The target is a bacterial DOPA 4,5-dioxygenase.

Target sequence: MAIPSDFHVHLYFDPQEVDLARTVAAEVAEQFGASVGHFHTVPVGPHPRGSVQLTVAPNRFGEAACWLPLNRRGLTVFAHPSTGNDRSDHTQHVIWFGPSEPLATAMFD

Starting minibinder: QRKSPAEIEALLEEKEAKAEKYGRKMGIAELVAPTPERRAIIRRMLTLMLNESEDEGWDYVEEFVVIDPALKYYLLV

This is the structural model for those sequences.
């Protein structure tokens, strides 16, 4: 049975939503032990907007995933496991809270 | 531990190669071309990230992404 090393949870936000994103990130960190990455104010990597990566242990991701639909405060959230294969993690093993958005996954070719 | 200028240059070349590959694939090769100005910005970003802190590197490069949005293609992993 394959278990990922962790899950990445990306909160997407527009410039006016940064403080909201900080609030949601802090709640996930406090409640589920997530670490909080850099708050990017511009698109970086495959991400379509400003974003922040939260890293959640596999044994805490289920709780976070139960919490997010009702508590993400309207922010679109993109989650995926870390399996060692970036392409499949961003194309096959994807979880969206809210409408999905295009990712620059061609960078993983 | 600090990265040497040669190690930084190798990483810059890797990011250039990925951006150029992406540009050809997406039909935007001229938009993402590795100009001397873009190279200098990415080199500085890498130096800050690896020898000072990741946040300093991101803070630095993101100011330039506002001015030159094509830089985001050098920030693809």
């Amino acid at each position: 049975m394959a278990i990922p090393s962790d899950f990445h949870v990306h909160l997407y936000f527009d410039p006016q939503e940064v403080d909201l994103a900080r609030t949601v990130a802090a709640e996930v960190a406090e409640q589920f032990g997530a670490s909080v990455g850099h708050f990017h104010t511009v698109p970086v990597g495959p991400h379509p907007r400003g974003s922040v990566q939260l890293t959640v242990a596999p044994n805490r991701f289920g709780e976070a995933a139960c919490w997010l639909p009702l508590n993400r405060r309207g922010l679109t959230v993109f989650a995926h496991p870390s399996t060692g294969n970036d392409r499949s993690d961003h194309t096959q093993h994807v979880i969206w809270f809210g409408p999905s958005e295009p990712l620059a996954t061609a960078m993983f070719d | 531990q600090r990265k040497s200028p040669a190690e930084i240059e190798a990483l810059l070349e890797e990011k250039e190669a990925k951006a150029e590959k992406y540009g050809r694939k997406m039909g935007i090769a001229e938009l993402v071309a590795p100009t001397p100005e873009r190279r200098a910005i990415i080199r500085r970003m890498l130096t800050l990230m690896l020898n000072e802190s990741e946040d300093e590197g991101w803070d630095y490069v993101e100011e330039f992404v506002v001015i030159d949005p094509a830089l985001k293609y050098y920030l693809l992993v």

Every structure and effect here is computed rather than measured, and comes from comparing predicted interfaces.

## Mutant 1

Q: Does Asp59Ser + Leu75Tyr improve the binder's predicted affinity?

A: No, predicted affinity drops. In the parent sequence, the best design so far, Asp59 just grazes the target's His38, and Leu75 makes a backbone-to-backbone hydrogen bond with the target's Gly45. The mutant cannot be placed reliably. A bulkier tyrosine might disturb that close approach, but either mutation could be responsible.

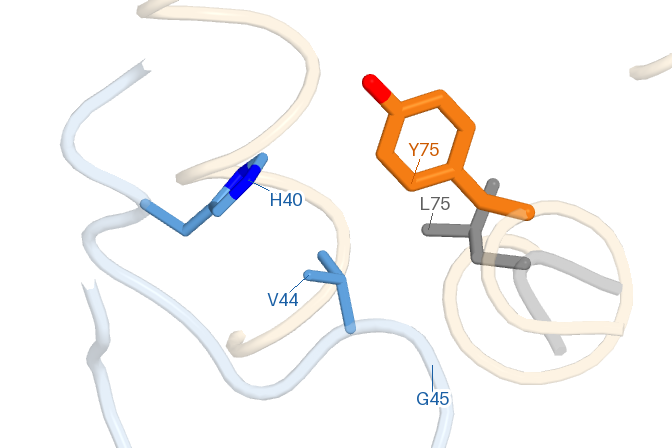
Leu75Tyr overlaid on the parent's pose, with the old side chain gray, the new one orange, and target residues His40, Val44 and Gly45 blue. Only one of the repeated predictions is pictured each time, with dashes for its possible hydrogen bonds; the text follows the consensus of the predictions, so the two can differ.

## Mutant 2

Q: What does Lys72Gln + Leu76Arg do to predicted affinity?

A: It raises it, and both mutations join the parent sequence. On binder helix 5, Leu76 rests against the target's Gly45 and Met107. Arginine gives up Met107 but hydrogen-bonds to the target backbone at Gly45 and His47, while binder Leu75 gains contact with target Val44. Position 72 only brushes target Pro43 with either side chain. Arginine, a long donor well suited to backbone carbonyls, looks the likelier contributor, though it is not tested alone.

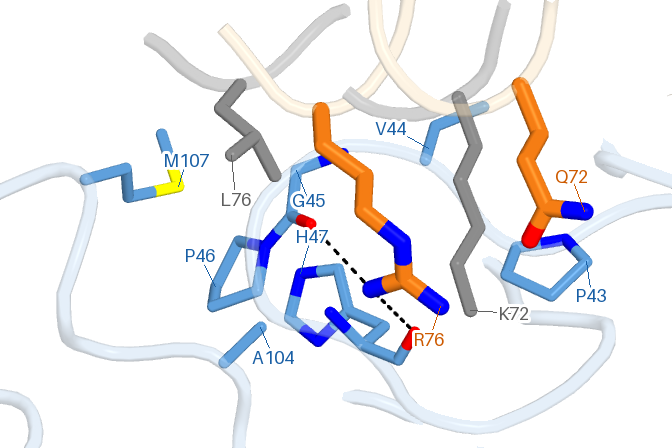
Leu76Arg + Lys72Gln beside target residues Pro43 to His47, Ala104 and Met107.

## Mutant 3

Q: In the model, does Glu62Phe tighten or loosen the complex?

A: It loosens it greatly. Glu62, on binder helix 4, hydrogen-bonds to the target's His40 and to both the side chain and backbone of Thr41, while lying against His40 and Val42. A phenyl ring cannot replace those bonds, which probably explains why no dependable binding mode emerges.

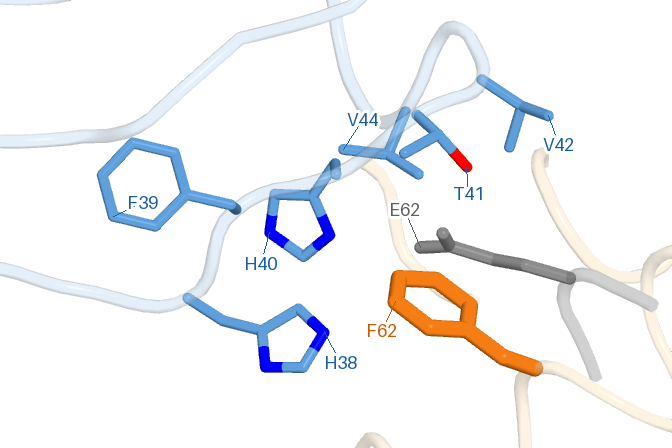
Glu62Phe with target residues His40, Thr41 and Val42.

## Mutant 4

Q: Is Glu62Gln predicted to bind more strongly?

A: No, it appears to bind far more weakly, and its placement is uncertain. Glutamine is nearly the same size as glutamate, but it is neutral and swaps an accepting oxygen for a donating amide group. This suggests that the target's His40 and Thr41 need the carboxylate itself, and that a similar shape is not enough.

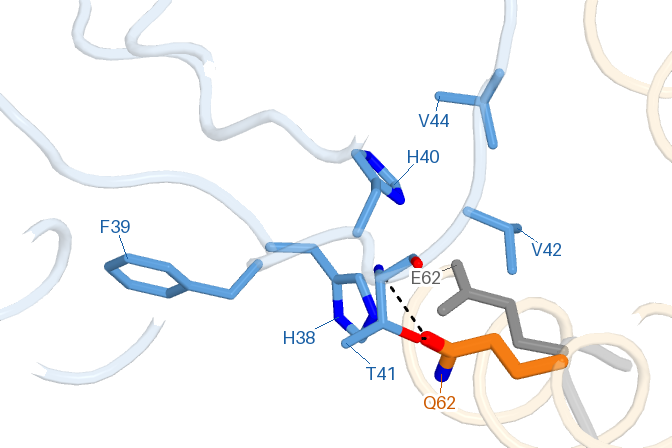
Glu62Gln facing target residues His40, Thr41 and Val42.

## Mutant 5

Q: Suppose someone swaps in Glu62Asp + Arg76Leu. Is that a predicted upgrade for binding?

A: No, a downgrade, with no reliable pose. Aspartate keeps the charge but is one carbon shorter, so it may fall short of the target's His40 and Thr41. Leucine also lacks arginine's donors for the target backbone, so the two effects cannot be separated.

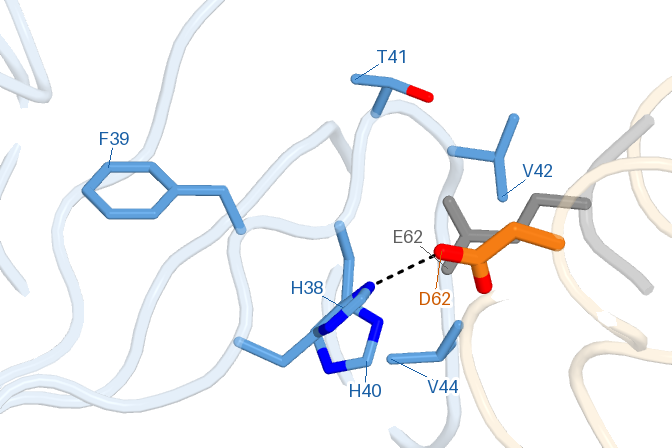
Glu62Asp near target residues His40, Thr41 and Val42.

## Mutant 6

Q: Does Glu62Phe + Leu75Phe tend to improve or spoil modelled binding?

A: It spoils it badly, leaving the binder's position unresolved. Glu62Phe is already very damaging alone, so this says little about how a ring at binder position 75 suits the target's Val44.

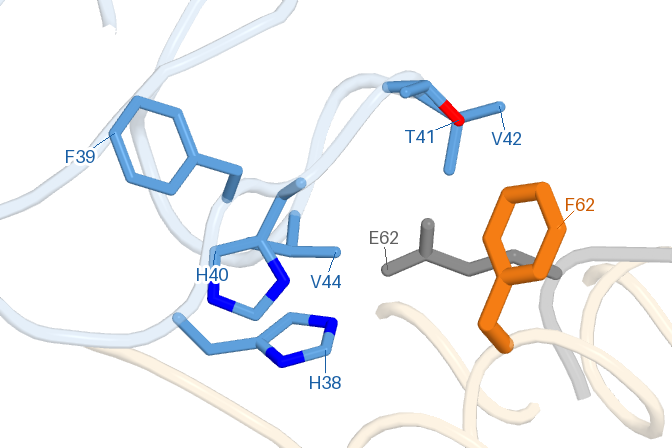
Glu62Phe alongside target residues His38 to Val42 and Val44.

## Mutant 7

Q: Does Trp58Asn + Val77Ile improve computed affinity?

A: No, it drops sharply. Trp58, on binder helix 4, spreads its rings across the target's His38, His40 and Val44, whereas the binder's terminal Val77 hardly reaches target Met107. Small, polar asparagine cannot cover the same surface. That is the more plausible cause, although the mutations come together and yield no trustworthy structure.

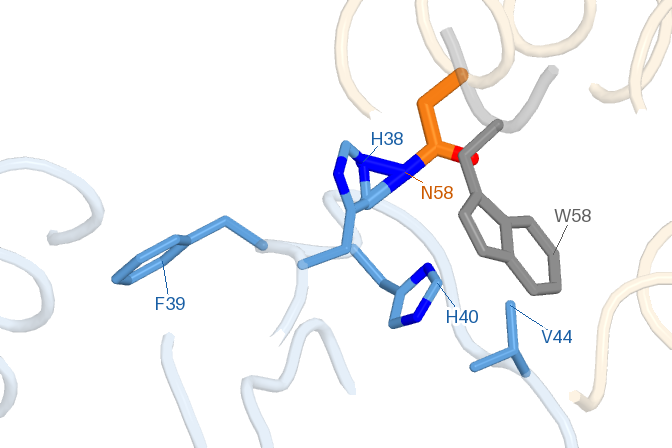
Trp58Asn with target residues His38, Phe39, His40 and Val44.

## Mutant 8

Q: What does Asp59Lys + Glu62Gln do to expected affinity?

A: It lowers it a great deal, and the model finds no settled fit. The binder loses an acid near target His38 and another at His40 and Thr41. Glu62Gln alone produces a large loss, which masks any effect of reversing the charge at 59.

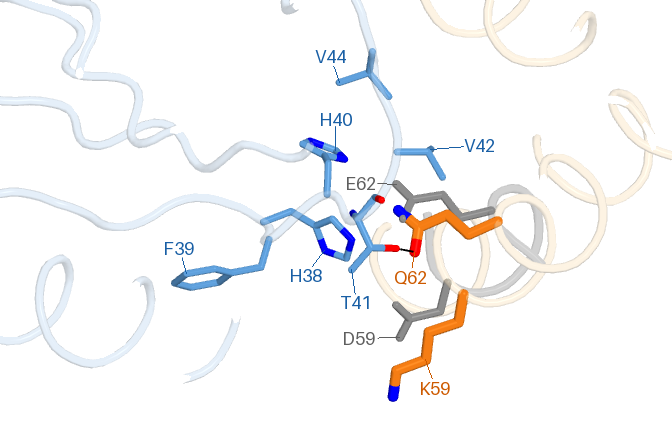
Glu62Gln + Asp59Lys beside target residues His38, His40 and Thr41.

## Mutant 9

Q: Does Leu75Ile tighten or loosen the modelled complex?

A: Neither; it is about the same, and the parent sequence keeps leucine. Isoleucine still sits against the target's Val44, although the backbone hydrogen bond with Gly45 disappears. Either aliphatic side chain seems to serve, and that bond appears dispensable here.

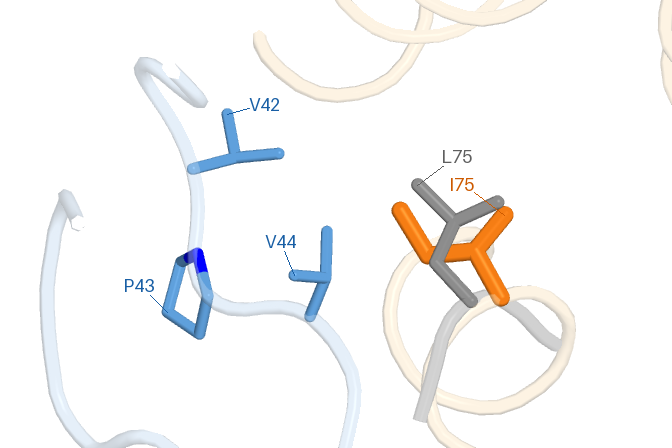
Leu75Ile next to target residues Val42, Pro43 and Val44.

## Mutant 10

Q: Is Lys25Arg + Glu62Ala predicted to bind more strongly?

A: No, it appears much weaker, with no clear pose. Lys25, on binder helix 1, touches the target's Ala106 and forms a salt bridge with Asp109. Arginine preserves that positive charge, while alanine removes all side-chain hydrogen bonding at 62, making it the stronger suspect.

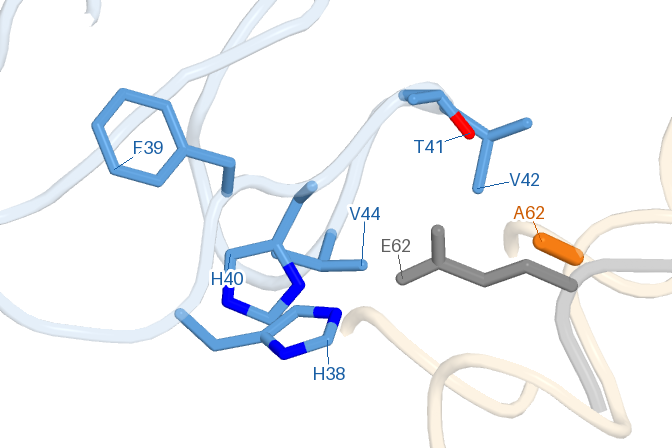
Glu62Ala opposite target residues His40, Thr41 and Val42.

## Mutant 11

Q: Would swapping in Glu62Gln + Leu75Arg upgrade predicted binding?

A: No, it is a major downgrade, and the binder cannot be positioned with confidence. Arginine brings a charge to the position that meets the target's nonpolar Val44. That may be unfavorable, but Glu62Gln is enough to account for the result.

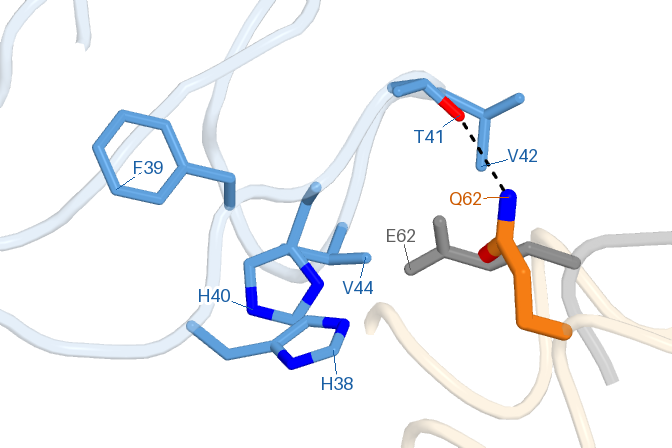
Glu62Gln among target residues His38 to Val42 and Val44.

## Mutant 12

Q: Is Tyr22Trp + Glu62Ser expected to improve or spoil binding?

A: It is expected to spoil it severely. Tyr22, on binder helix 1, leans on the target's Ala106 and Met107. Without a credible pose, it is unclear whether tryptophan fits there. Serine can hydrogen-bond, but it is short and neutral, probably a poor stand-in for Glu62.

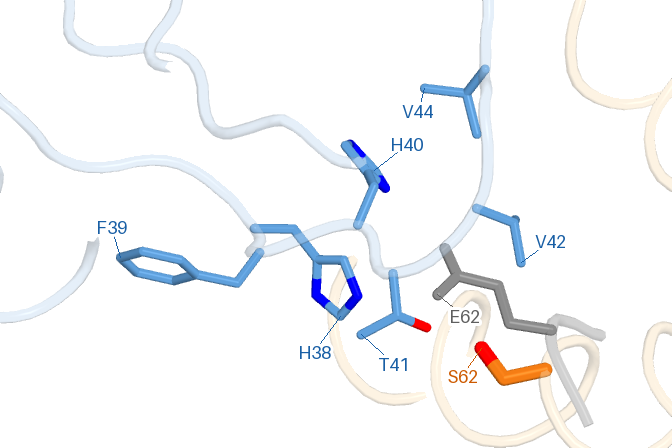
Glu62Ser with target residues His40, Thr41 and Val42.

## Mutant 13

Q: Does Glu62Leu + Leu75Lys improve predicted affinity?

A: No, it falls steeply, and the arrangement becomes uncertain. Both mutations look mismatched: leucine offers hydrocarbon to the target's polar His40 and Thr41, while lysine offers a charge to its hydrophobic Val44. Their separate costs are unknown.

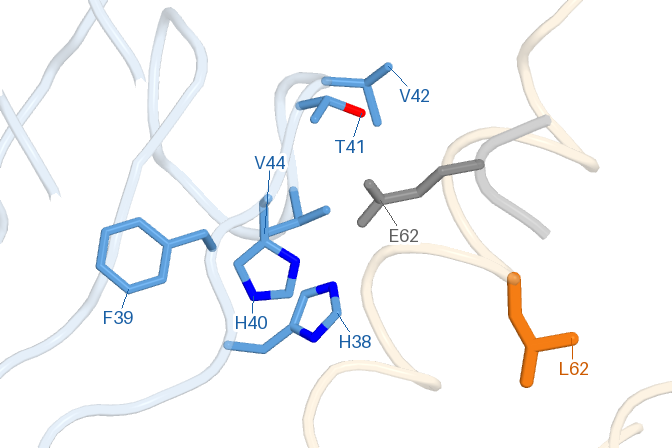
Glu62Leu overlaid on the parent's pose, near target residues His40, Thr41 and Val42.

## Mutant 14

Q: What does Asp59Ala + Glu62Asp do to computed affinity?

A: It lowers it substantially, leaving no convincing pose. Shortening binder Glu62 again accompanies a loss, this time with Arg76 intact. Reach toward the target's His40 and Thr41 therefore seems to matter alongside charge, though removing the acid near target His38 may contribute.

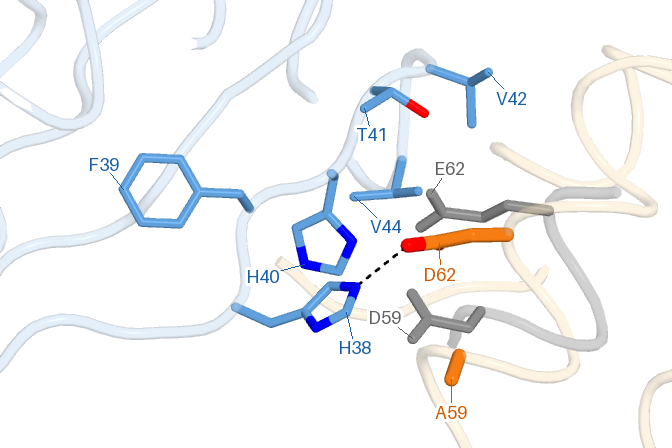
Glu62Asp + Asp59Ala beside target residues His38, His40 and Thr41.

## Mutant 15

Q: In the model, does Gly23Ala tighten or loosen the complex?

A: It tightens it, and Ala23 enters the parent sequence. This helix 1 position has no lasting contact with the target before or after. Elsewhere, binder Lys21 regains a hydrogen bond to the backbone of target Asp109, also seen in the starting design, and binder Asp59 gains one to target His38. Alanine favors helices more than flexible glycine does, so it may help by steadying the binder.

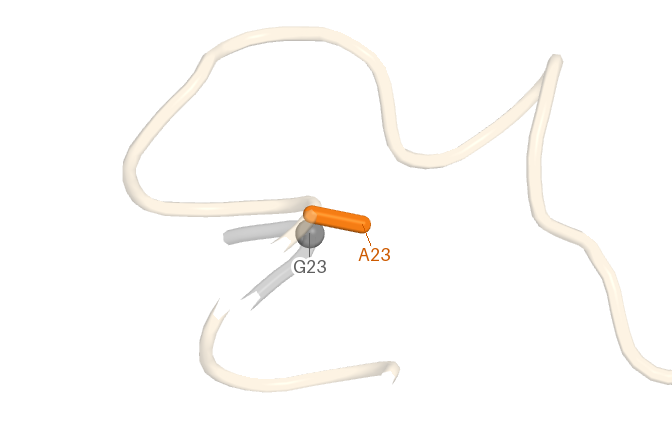
Gly23Ala, with no target residue near enough to show.

## Mutant 16

Q: Is Phe64Gln + Val66Pro predicted to bind more strongly?

A: Yes, it appears to bind far more strongly, and both mutations are carried forward. Neither helix 4 position makes steady contact with the target, before or after. However, binder Gln72 now nestles against target Pro43 and hydrogen-bonds to its backbone, while binder Arg76 stops packing against target Gly45 but keeps its hydrogen bonds. Proline tends to bend or end helices, so it might reposition helix 5. The contacts do not establish this or show which mutation matters.

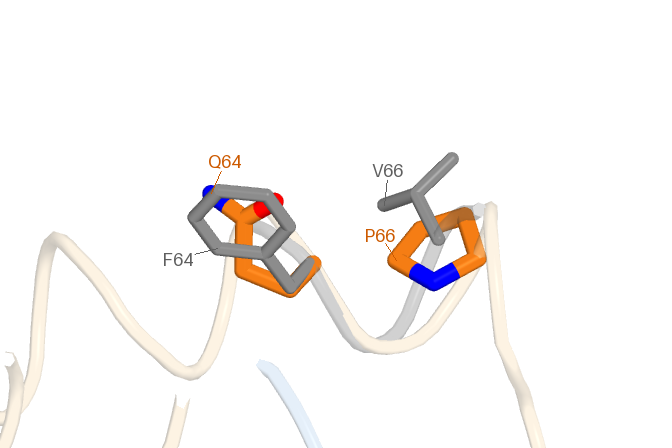
Phe64Gln + Val66Pro, with no target residue close enough to draw.

## Mutant 17

Q: Suppose someone swaps in Gln72Lys + Arg76Leu. Is that an upgrade for modelled binding?

A: No, a large downgrade. These mutations restore the starting residues. Lys72 only skims the target's Pro43, losing glutamine's hydrogen bond. Leu76 lies against the target's Gly45 and Met107, but forfeits arginine's contact with Ala104 and its bonds to the Gly45 and His47 backbone. Hydrophobic contact apparently cannot make up for the lost bonds along this loop.

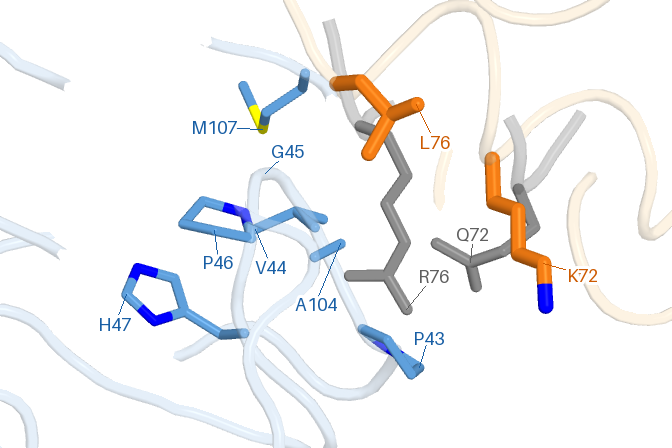
Arg76Leu + Gln72Lys with target residues Pro43 to His47, Ala104 and Met107.

## Mutant 18

Q: Does Glu62Arg + Gln72Met tend to improve or spoil predicted binding?

A: It spoils it heavily, and no well-defined complex results. Arginine puts a long, positive donor where the target's His40 and Thr41 seem to prefer an acid. Methionine also lacks the amide for bonding to target Pro43, so both mutations may hurt.

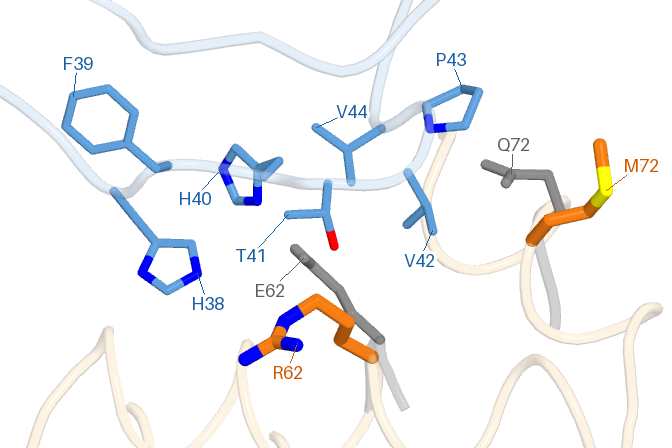
Glu62Arg + Gln72Met along target residues His38 to Val44.

## Mutant 19

Q: Does Asp59Asn + Gln72Ala improve expected affinity?

A: No, it drops. Asn59 only grazes the target's His38, where aspartate forms a hydrogen bond, and Ala72 loses touch with the target's Pro43. The binder still has a defined pose, suggesting that these contacts reinforce an interface anchored elsewhere. Either loss could explain the decline.

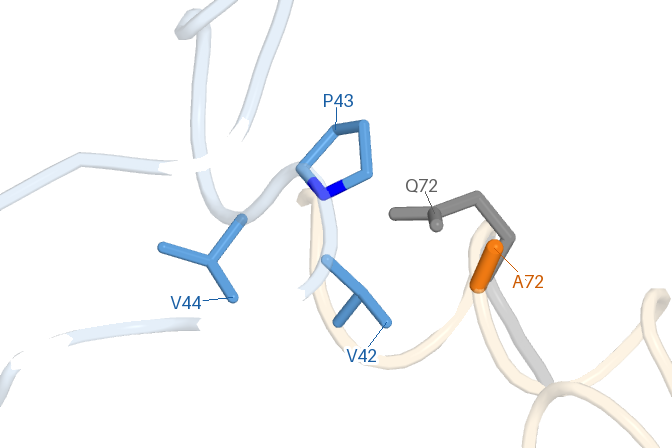
Gln72Ala near target residues Val42, Pro43 and Val44.

## The final design

The best design is mutant 16, which carries Gly23Ala + Phe64Gln + Val66Pro + Lys72Gln + Leu76Arg. It is predicted to bind far better than the starting design, with a confidently modelled interface.

Final sequence: QRKSPAEIEALLEEKEAKAEKYARKMGIAELVAPTPERRAIIRRMLTLMLNESEDEGWDYVEEQVPIDPALQYYLRV

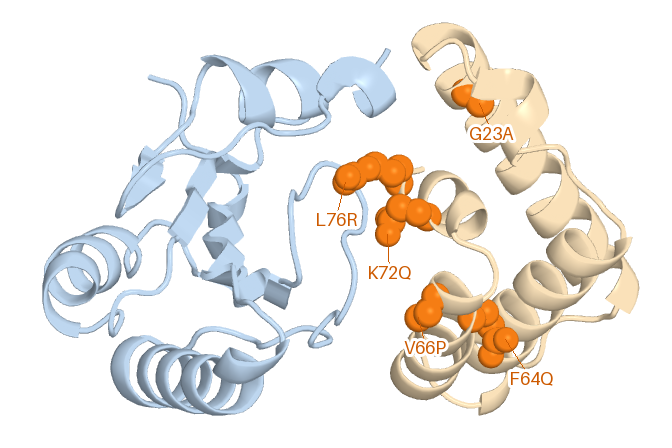
The whole final complex, with the target pale blue, the binder pale orange, and side chains that differ from the start as orange spheres.

## What this target wants

The predictions favor a binder that grips the target loop from His38 to His47. Their clearest preference is glutamate at binder position 62, bonding to target His40 and Thr41. Every mutant that replaces it fares worse, even glutamine alone. Beside it, they favor keeping the binder's broad aromatic Trp58 across target His38, His40 and Val44.

Further along, the favored binder residues donate hydrogen bonds to the target backbone: Gln72 to Pro43, and Arg76 to Gly45 and His47. Leucine or isoleucine at binder position 75 covers target Val44, and binder Asp59 bonds to target His38. The evidence for positions 58, 59, 72 and 76 comes from paired mutations.

Other contacts are present in the final model but not tested individually. Binder Asp55 bonds to target His38, binder Val65 meets target Val42, binder Tyr22 covers target Ala106 and Met107, and binder Lys21 and Lys25 hold target Asp109. Away from the interface, the predictions favor Ala23 and the Gln64 and Pro66 pair, perhaps because they shape how the binder presents its helices.

Above all, the predictions argue against neutralizing, shortening or reversing the acid at binder position 62. More tentatively, they disfavor shrinking Trp58, putting rings or charges at 75, and giving up the hydrogen bonds from 59, 72 and 76.